# A nanobody on the helical face of ClpS

The surface this nanobody covered was a stretch of helices and an adjoining loop, mixing greasy methionines with acidic side chains. It belongs to the target, a ClpS core domain-containing adaptor protein from Chamaesiphon. Every structure and outcome here came from computation, and none from experiment.

Target sequence: MSVETIEQRSTSRKLAPNYRVLLHNDDFNSMEHVVQVLMTNIPHMSETKAISVMMEAHQNEMALVIVCNQEHAEHYCDVLKSHGLTSTIEPAE

Starting nanobody: DVQLVESGGGLVQPGGSLRLSCAASESISGILYMAWYRQGPGEQRELVAVIKSDGTAFYADSVKGRFTISRDNAKNMVYLLMSNLRPEDTAVYYCNRLKKEPWGQGTQVTVSS

Backbone model:
């Protein structure tokens, strides 16, 4: 492993420790509520994308909402939970 | 409480078409999203298609290009036109406004040669 490779990895980790915000399927919220919460609270979340995320979560038990830094991911996850949705975060690879 | 009654299912050959109907007990014009789900033997219920009150439609990948959801707010009806049917589409089909309950009895679609 070259010195440049190590530095690139360190720089990438420092600049972009990204996390995935996941929406999980739940059996209690209406589609209208899920879509509205996503559109209102997640940046750049169009209606088309919000419906796609909701459909994917329903079909696959979870769906990716957004990738962002850890502080933002924790915030979005907390906001989704505060509106009654089920959400988790995980490190992006 | 809105009651939804599905109909139009039946036995059809692969490649065939069916139109499913969903009759609502009250006005659906104020309901932003209506949907079709299906449940195959031994499988979990899956969302198939969603239609917004303005007619915009969204589909699961498994049916995209073959199924068309539509709604007639004046008649309180939601439809699912299924084309180019495959054995994998065999399921009980349900109409709902996006809640897991209550579910109607559904309508059986069987695709078999």
């Amino acid at each position: 492993m070259s010195v440049e490779t190590i530095e690139q990895r360190s720089t990438s980790r420092k600049l972009a420790p990204n996390y995935r915000v996941l929406l999980h399927n739940d059996d209690f919220n209406s589609m209208e509520h899920v879509v509205q919460v996503l559109m209102t609270n997640i940046p750049h979340m169009s209606e088309t994308k919000a419906i796609s995320v909701m459909m994917e979560a329903h079909q696959n038990e979870m769906a990716l909402v957004i990738v962002c830094n850890q502080e933002h991911a924790e915030h979005y996850c907390d906001v989704l939970k505060s509106h009654g949705l089920t959400s988790t975060i995980e490190p992006a690879e | 409480d809105v009651q939804l009654v599905e109909s139009g299912g039946g036995l059809v050959q692969p490649g065939g078409s069916l139109r499913l109907s969903c009759a609502a007990s009250e006005s659906i014009s104020g309901i932003l999203y209506m949907a079709w789900y299906r449940q195959g033997p031994g499988e979990q219920r899956e969302l198939v298609a969603v239609i917004k009150s303005d007619g915009t439609a969204f589909y699961a990948d498994s049916v995209k290009g073959r199924f068309t959801i539509s709604r007639d707010n004046a008649k309180n009806m939601v439809y699912l036109l299924m084309s180019n049917l495959r054995p994998e589409d065999t399921a009980v089909y349900y109409c709902n406004r996006l809640k897991k309950e209550p579910w109607g009895q559904g309508t059986q679609v069987t695709v078999s040669s």

Numbering runs sequentially along each chain, without an antibody scheme. Each variant was built on the running best and judged against it.

## 1. F58H

F58H was predicted to weaken binding. The binder's Phe58, in CDR2, lay against target Thr48 and Ile51. Histidine reached both too, but its smaller, more polar ring probably suited that patch less well.

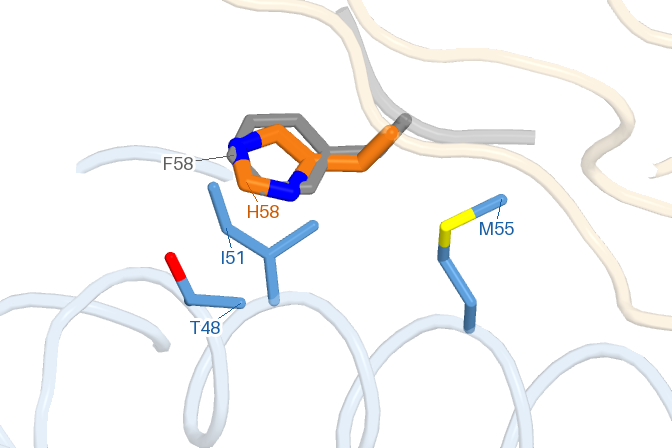
F58H beside target Thr48, Ile51 and Met55, with the old side chain gray, the new one orange and target residues blue. Throughout, dashed lines are the polar contacts of just the one model drawn; the text follows the consensus of the predictions, so the two can differ.

## 2. L32R

The takeaway for L32R was that predicted binding improved. In CDR1, leucine had rested on target Glu32, whereas arginine formed a salt bridge with target Glu47. The pose shifted, and the binder's framework Tyr37 met target Met31. A positive charge plausibly suited these acidic surroundings, and this variant became the running best.

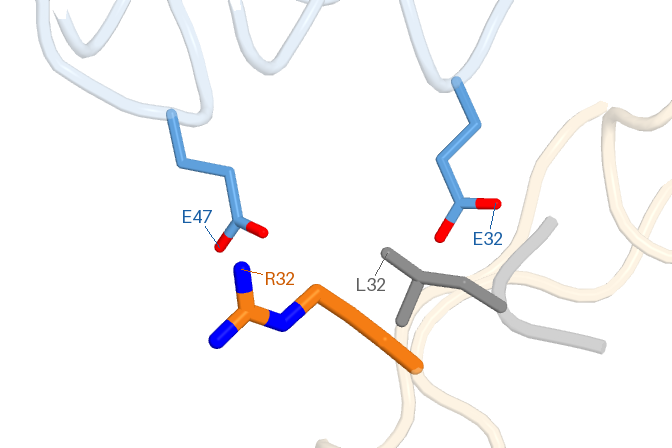
L32R with target Glu32 and Glu47.

## 3. F58H

Once F58H was added to this new background, computed affinity was lower. Histidine still touched target Thr48 and Ile51, but the binder's Lys99 lost its salt bridge to target Glu32, so the cost may have extended beyond CDR2.

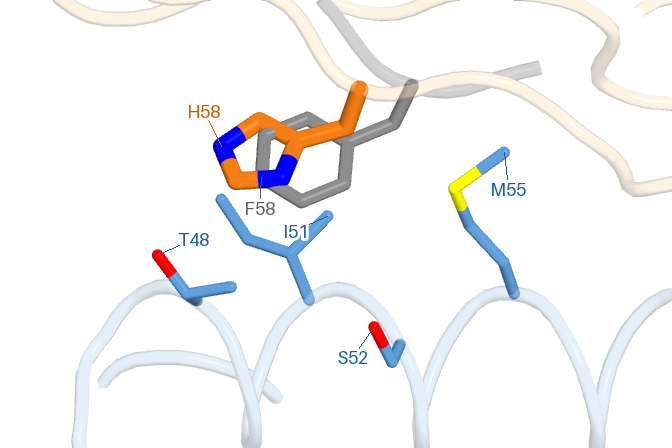
F58H with target Thr48, Ile51, Ser52 and Met55.

## 4. K100R

K100R rendered the binder less potent in the model. The CDR3 lysine had hydrogen-bonded to the backbone of target Asp27 and Phe28 and lain along that loop. Arginine left the loop for a salt bridge with target Glu32, which the binder's Lys99 lost. Keeping the charge was apparently not enough.

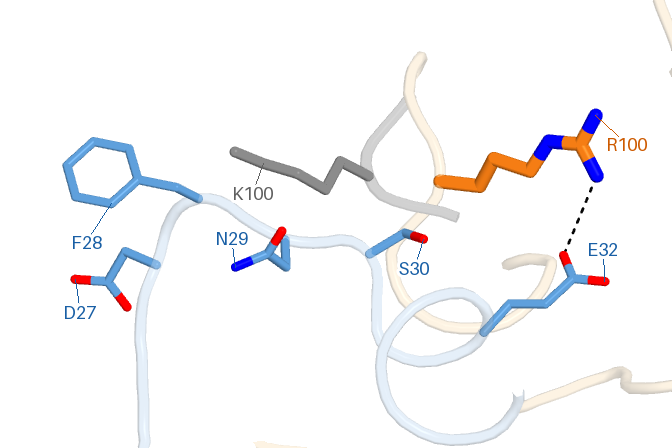
K100R with target Asp27, Phe28, Asn29, Ser30 and Glu32.

## 5. Y33F

Y33F seemed to leave predicted affinity lower. The binder's Tyr33, in CDR1, leaned on target Glu32, Glu47 and Ile51 and hydrogen-bonded to Glu47. Phenylalanine kept the packing and even reached target Val35, but could not make that bond, suggesting that the hydroxyl mattered.

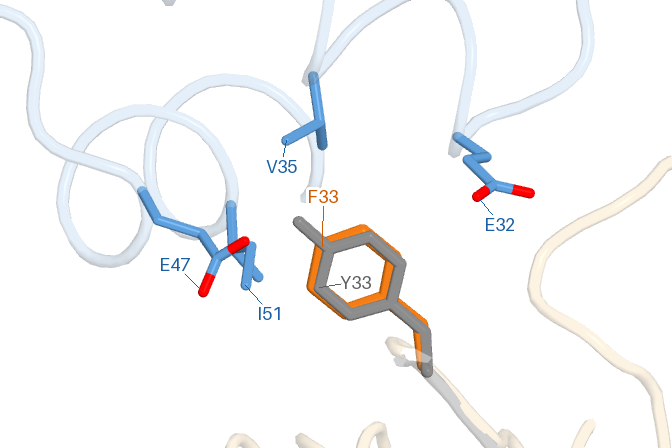
Y33F with target Glu32, Val35, Glu47 and Ile51.

## 6. R32E

R32E weakened modelled binding. Reversing the binder's charge replaced the salt bridge to target Glu47 with two acids close together, and repulsion was a likely cause.

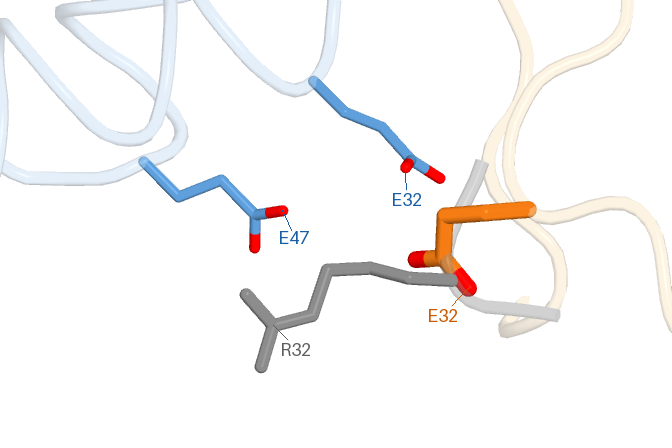
R32E with target Glu32 and Glu47.

## 7. R32G

For R32G, the prediction was that binding deteriorated. Glycine only grazed target Glu32 and offered Glu47 nothing. With no repulsion to blame, this suggested that the binder's arginine had made a contribution of its own.

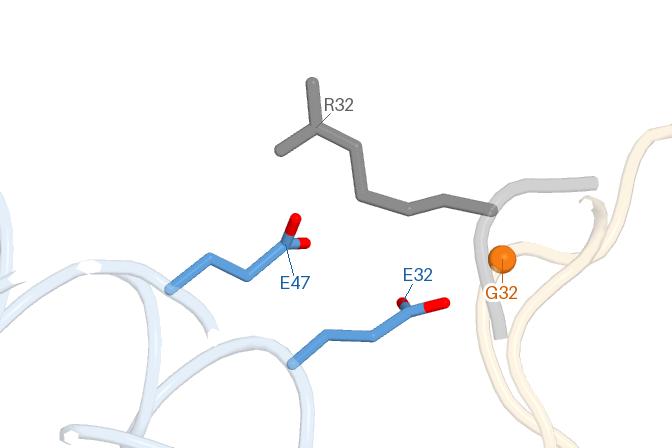
R32G with target Glu32 and Glu47.

## 8. K52Y

With K52Y in the sequence, expected affinity was much lower. The binder's Lys52, in CDR2, had touched target Ile51 and formed a salt bridge with Glu47. The tyrosine variant could not be placed reliably on the target, so crowding by the rigid ring was only a guess.

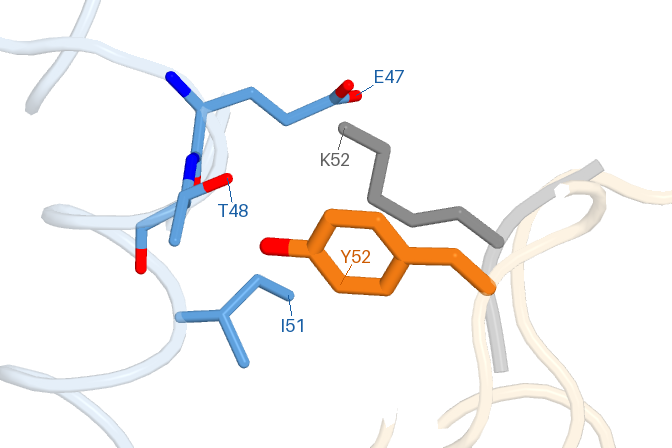
K52Y with target Glu47, Thr48 and Ile51.

## 9. Y33N

Y33N made for a less potent binder, by prediction. Asparagine hardly reached target Glu47 and Ile51, giving up both the tyrosine's packing and its hydrogen bond. It was probably too short to stand in for the ring.

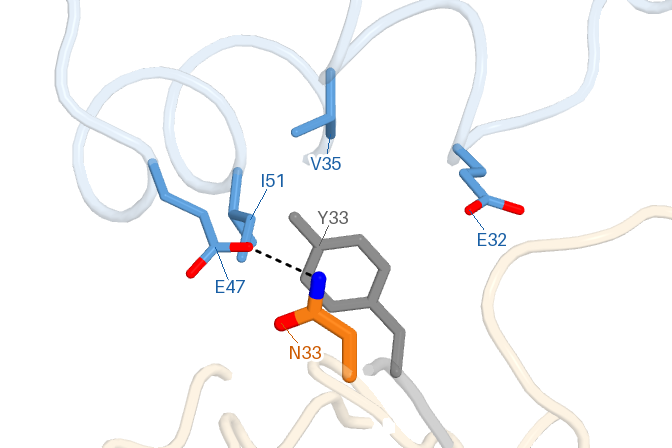
Y33N with target Glu32, Val35, Glu47 and Ile51.

## 10. K52V

K52V appeared to leave computed affinity higher. Valine gave up the lysine's salt bridge and merely brushed target Glu47 and Ile51, so the contacts did not explain the gain. Perhaps a compact, strand-favoring residue fitted better while the binder's Arg32 already paired with Glu47. The running best now carried L32R/K52V.

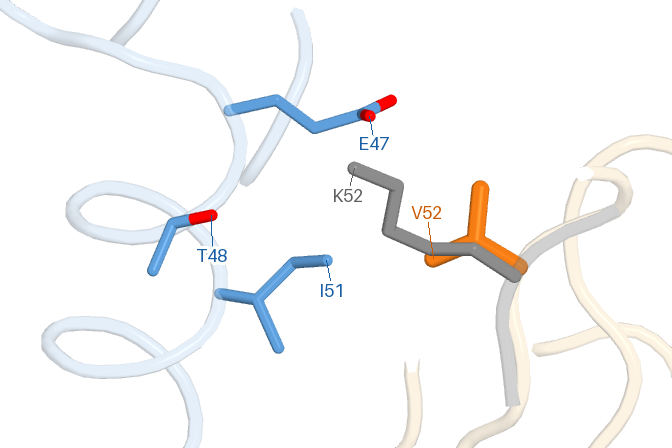
K52V with target Glu47, Thr48 and Ile51.

## 11. L98P

L98P weakened predicted binding. The binder's Leu98, in CDR3, nestled against target Met31 and Glu32 and made backbone-to-backbone hydrogen bonds with both. Proline, which has no amide hydrogen to donate, kept only a contact with Met31. Losing that backbone pairing was the likely cost.

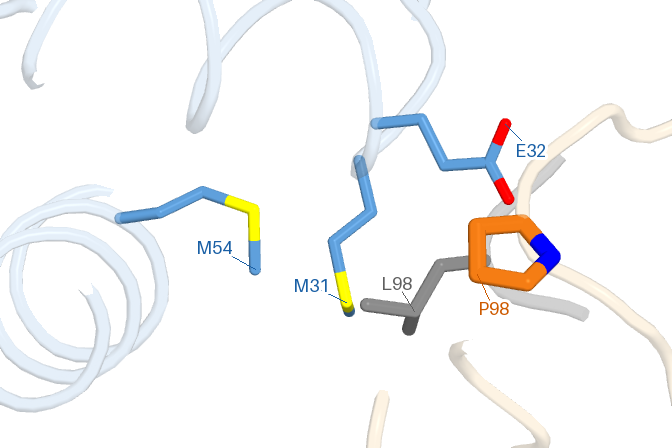
L98P with target Met31, Glu32 and Met54.

## 12. F58H

The takeaway for F58H this time was that modelled binding held roughly steady. Histidine retained target Thr48 and Ile51 but missed Met55, which the binder's phenylalanine now reached. The contacts did not show why it was tolerated here, and the running best kept Phe58.

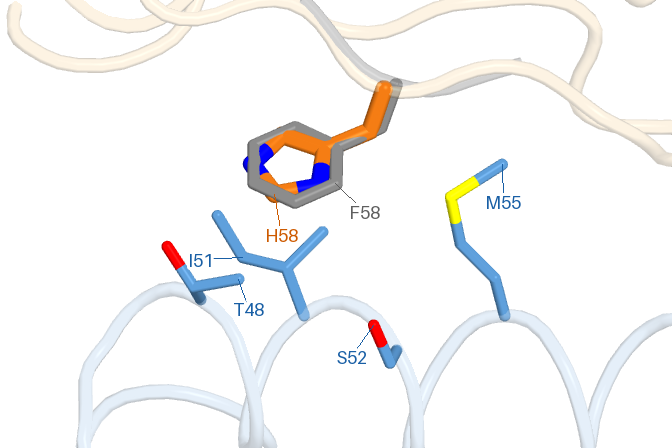
F58H with target Thr48, Ile51, Ser52 and Met55.

## 13. F58Q

Once F58Q was in place, predicted affinity fell sharply. Glutamine stayed on target Thr48 and Ile51 and gained a hydrogen bond to Ser52, but lost Met55. The binder's Leu98 also lost its backbone bonds to the target. A flexible polar chain seemed a poor substitute for a flat ring.

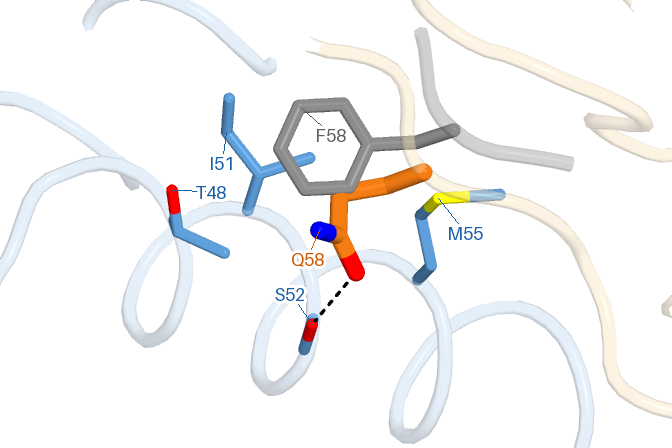
F58Q with target Thr48, Ile51, Ser52 and Met55.

## 14. Y33Q

Y33Q rendered the modelled binder far less potent. Glutamine preserved the hydrogen bond to target Glu47 but shed the packing against Glu32 and Glu47. Phenylalanine had made the opposite trade, so this position appeared to need ring and hydroxyl together.

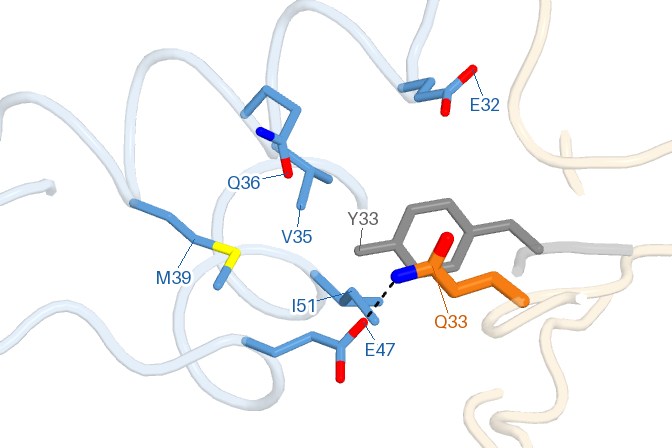
Y33Q with target Glu32, Val35, Gln36, Met39, Glu47 and Ile51.

## 15. Y59I

Y59I seemed to leave expected affinity lower. At this CDR2 position, both tyrosine and isoleucine only skimmed target Met55. The binder's distant Lys99 lost its salt bridge to target Glu32, but nothing local accounted for the result.

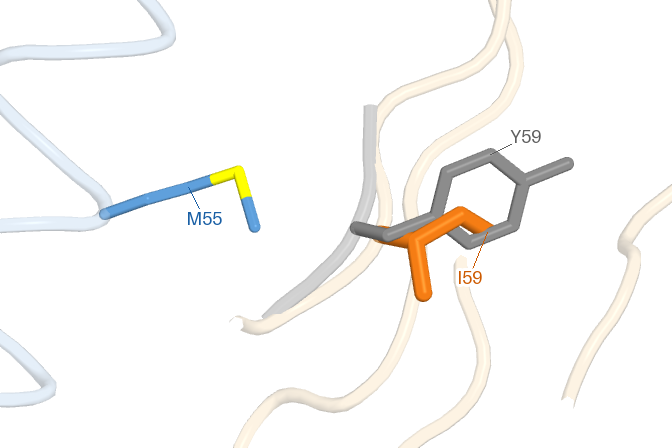
Y59I with target Met55.

## 16. L98Y

L98Y greatly weakened computed binding. Tyrosine lay against target Ser30, abandoning the leucine's packing and backbone bonds with Met31 and Glu32, and the binder's Lys99 lost its salt bridge. The ring was probably too bulky to let CDR3 sit close.

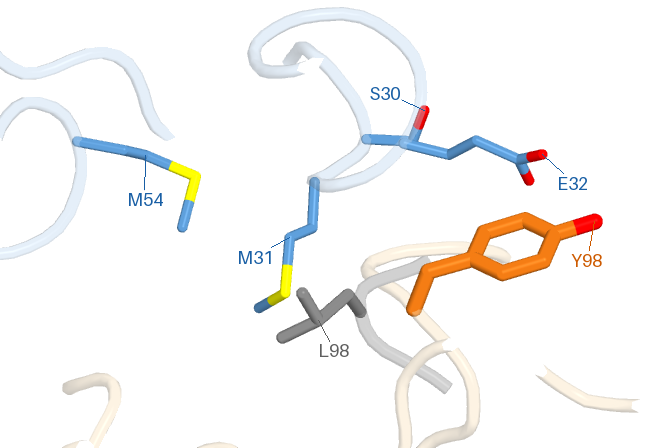
L98Y with target Ser30, Met31, Glu32 and Met54.

## 17. Y33T

For T at the binder's position 33, the mutation Y33T, predicted binding deteriorated badly. No trustworthy pose emerged, so there were no new contacts to read. Threonine presumably lacked the reach and surface that tyrosine had offered target Glu32 and Glu47.

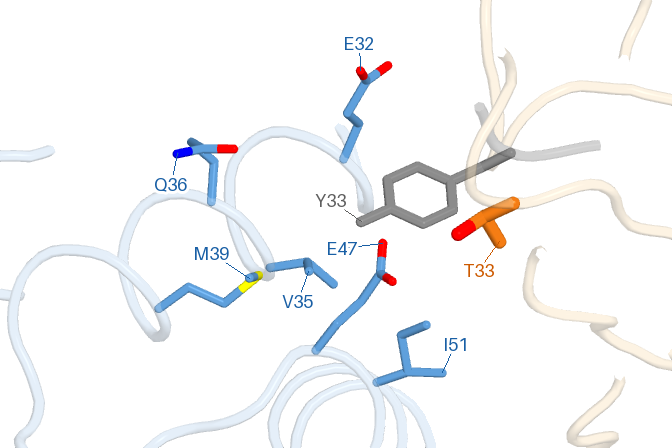
Y33T with target Glu32, Val35, Gln36, Met39, Glu47 and Ile51.

## 18. F58Y

With F58Y, computed affinity was lower. Tyrosine kept target Thr48 and Ile51 and added a hydrogen bond to Thr48, yet lost Met55. As with glutamine, a new polar bond apparently failed to make up for a poorer nonpolar fit.

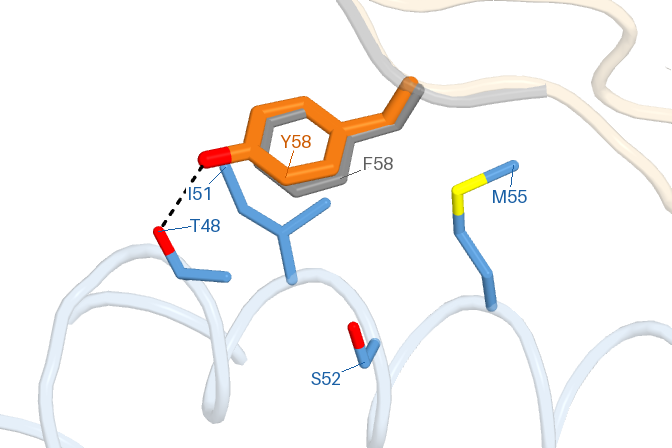
F58Y with target Thr48, Ile51, Ser52 and Met55.

## 19. V52Q

V52Q left the binder much less potent in the prediction. Glutamine hydrogen-bonded to target Glu47 and pressed on Ile51, both of which valine had scarcely touched, so the contacts did not explain the loss. Longer side chains may have been awkward here, with the original lysine partly compensating through its charge.

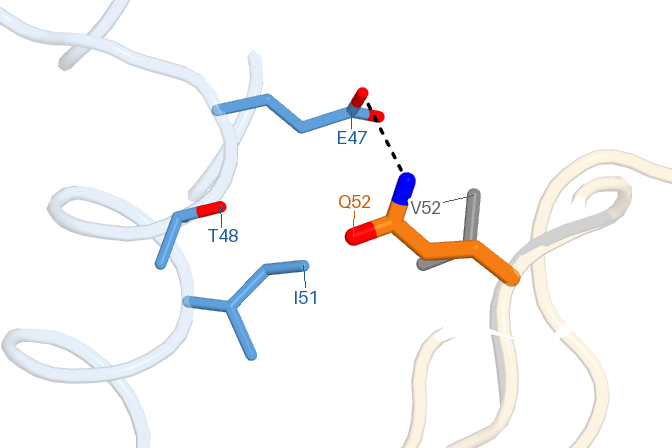
V52Q with target Glu47, Thr48 and Ile51.

## What this target wants from a binder

The best design overall carried L32R/K52V. Its interface was modelled with confidence, and it was predicted to bind far better than the starting nanobody.

Final nanobody: DVQLVESGGGLVQPGGSLRLSCAASESISGIRYMAWYRQGPGEQRELVAVIVSDGTAFYADSVKGRFTISRDNAKNMVYLLMSNLRPEDTAVYYCNRLKKEPWGQGTQVTVSS

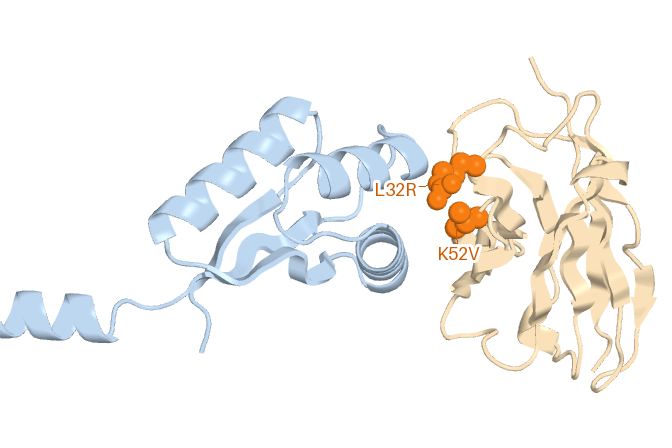
The final complex, with the target pale blue, the binder pale orange and side chains that differ from the start as orange spheres.

At target Glu47, the predictions favored two partners from CDR1: Arg32 for a salt bridge, and Tyr33 for ring packing plus a hydrogen bond. Nearby, they preferred a compact valine at binder position 52, although it made little contact.

On the largely nonpolar patch of target Thr48, Ile51 and Met55, they favored the binder's Phe58, with histidine matching it in only one background. The binder's framework Tyr37 and Leu47 also covered target methionines, but neither was varied.

In CDR3, they favored Leu98, whose backbone paired with target Met31 and Glu32, and Lys100, which held the loop at target Asp27 and Phe28. Between them, the binder's Lys99 formed a salt bridge with target Glu32 that several weaker variants lost.

On the binder, the predictions argued against an acid or glycine at 32, any tested replacement for Tyr33, tyrosine or glutamine at 52 or 58, isoleucine at 59, proline or a bulky ring at 98, and arginine at 100. An added hydrogen bond was no guarantee of better predicted binding: at both 52 and 58, nonpolar side chains beat the polar ones that made such bonds.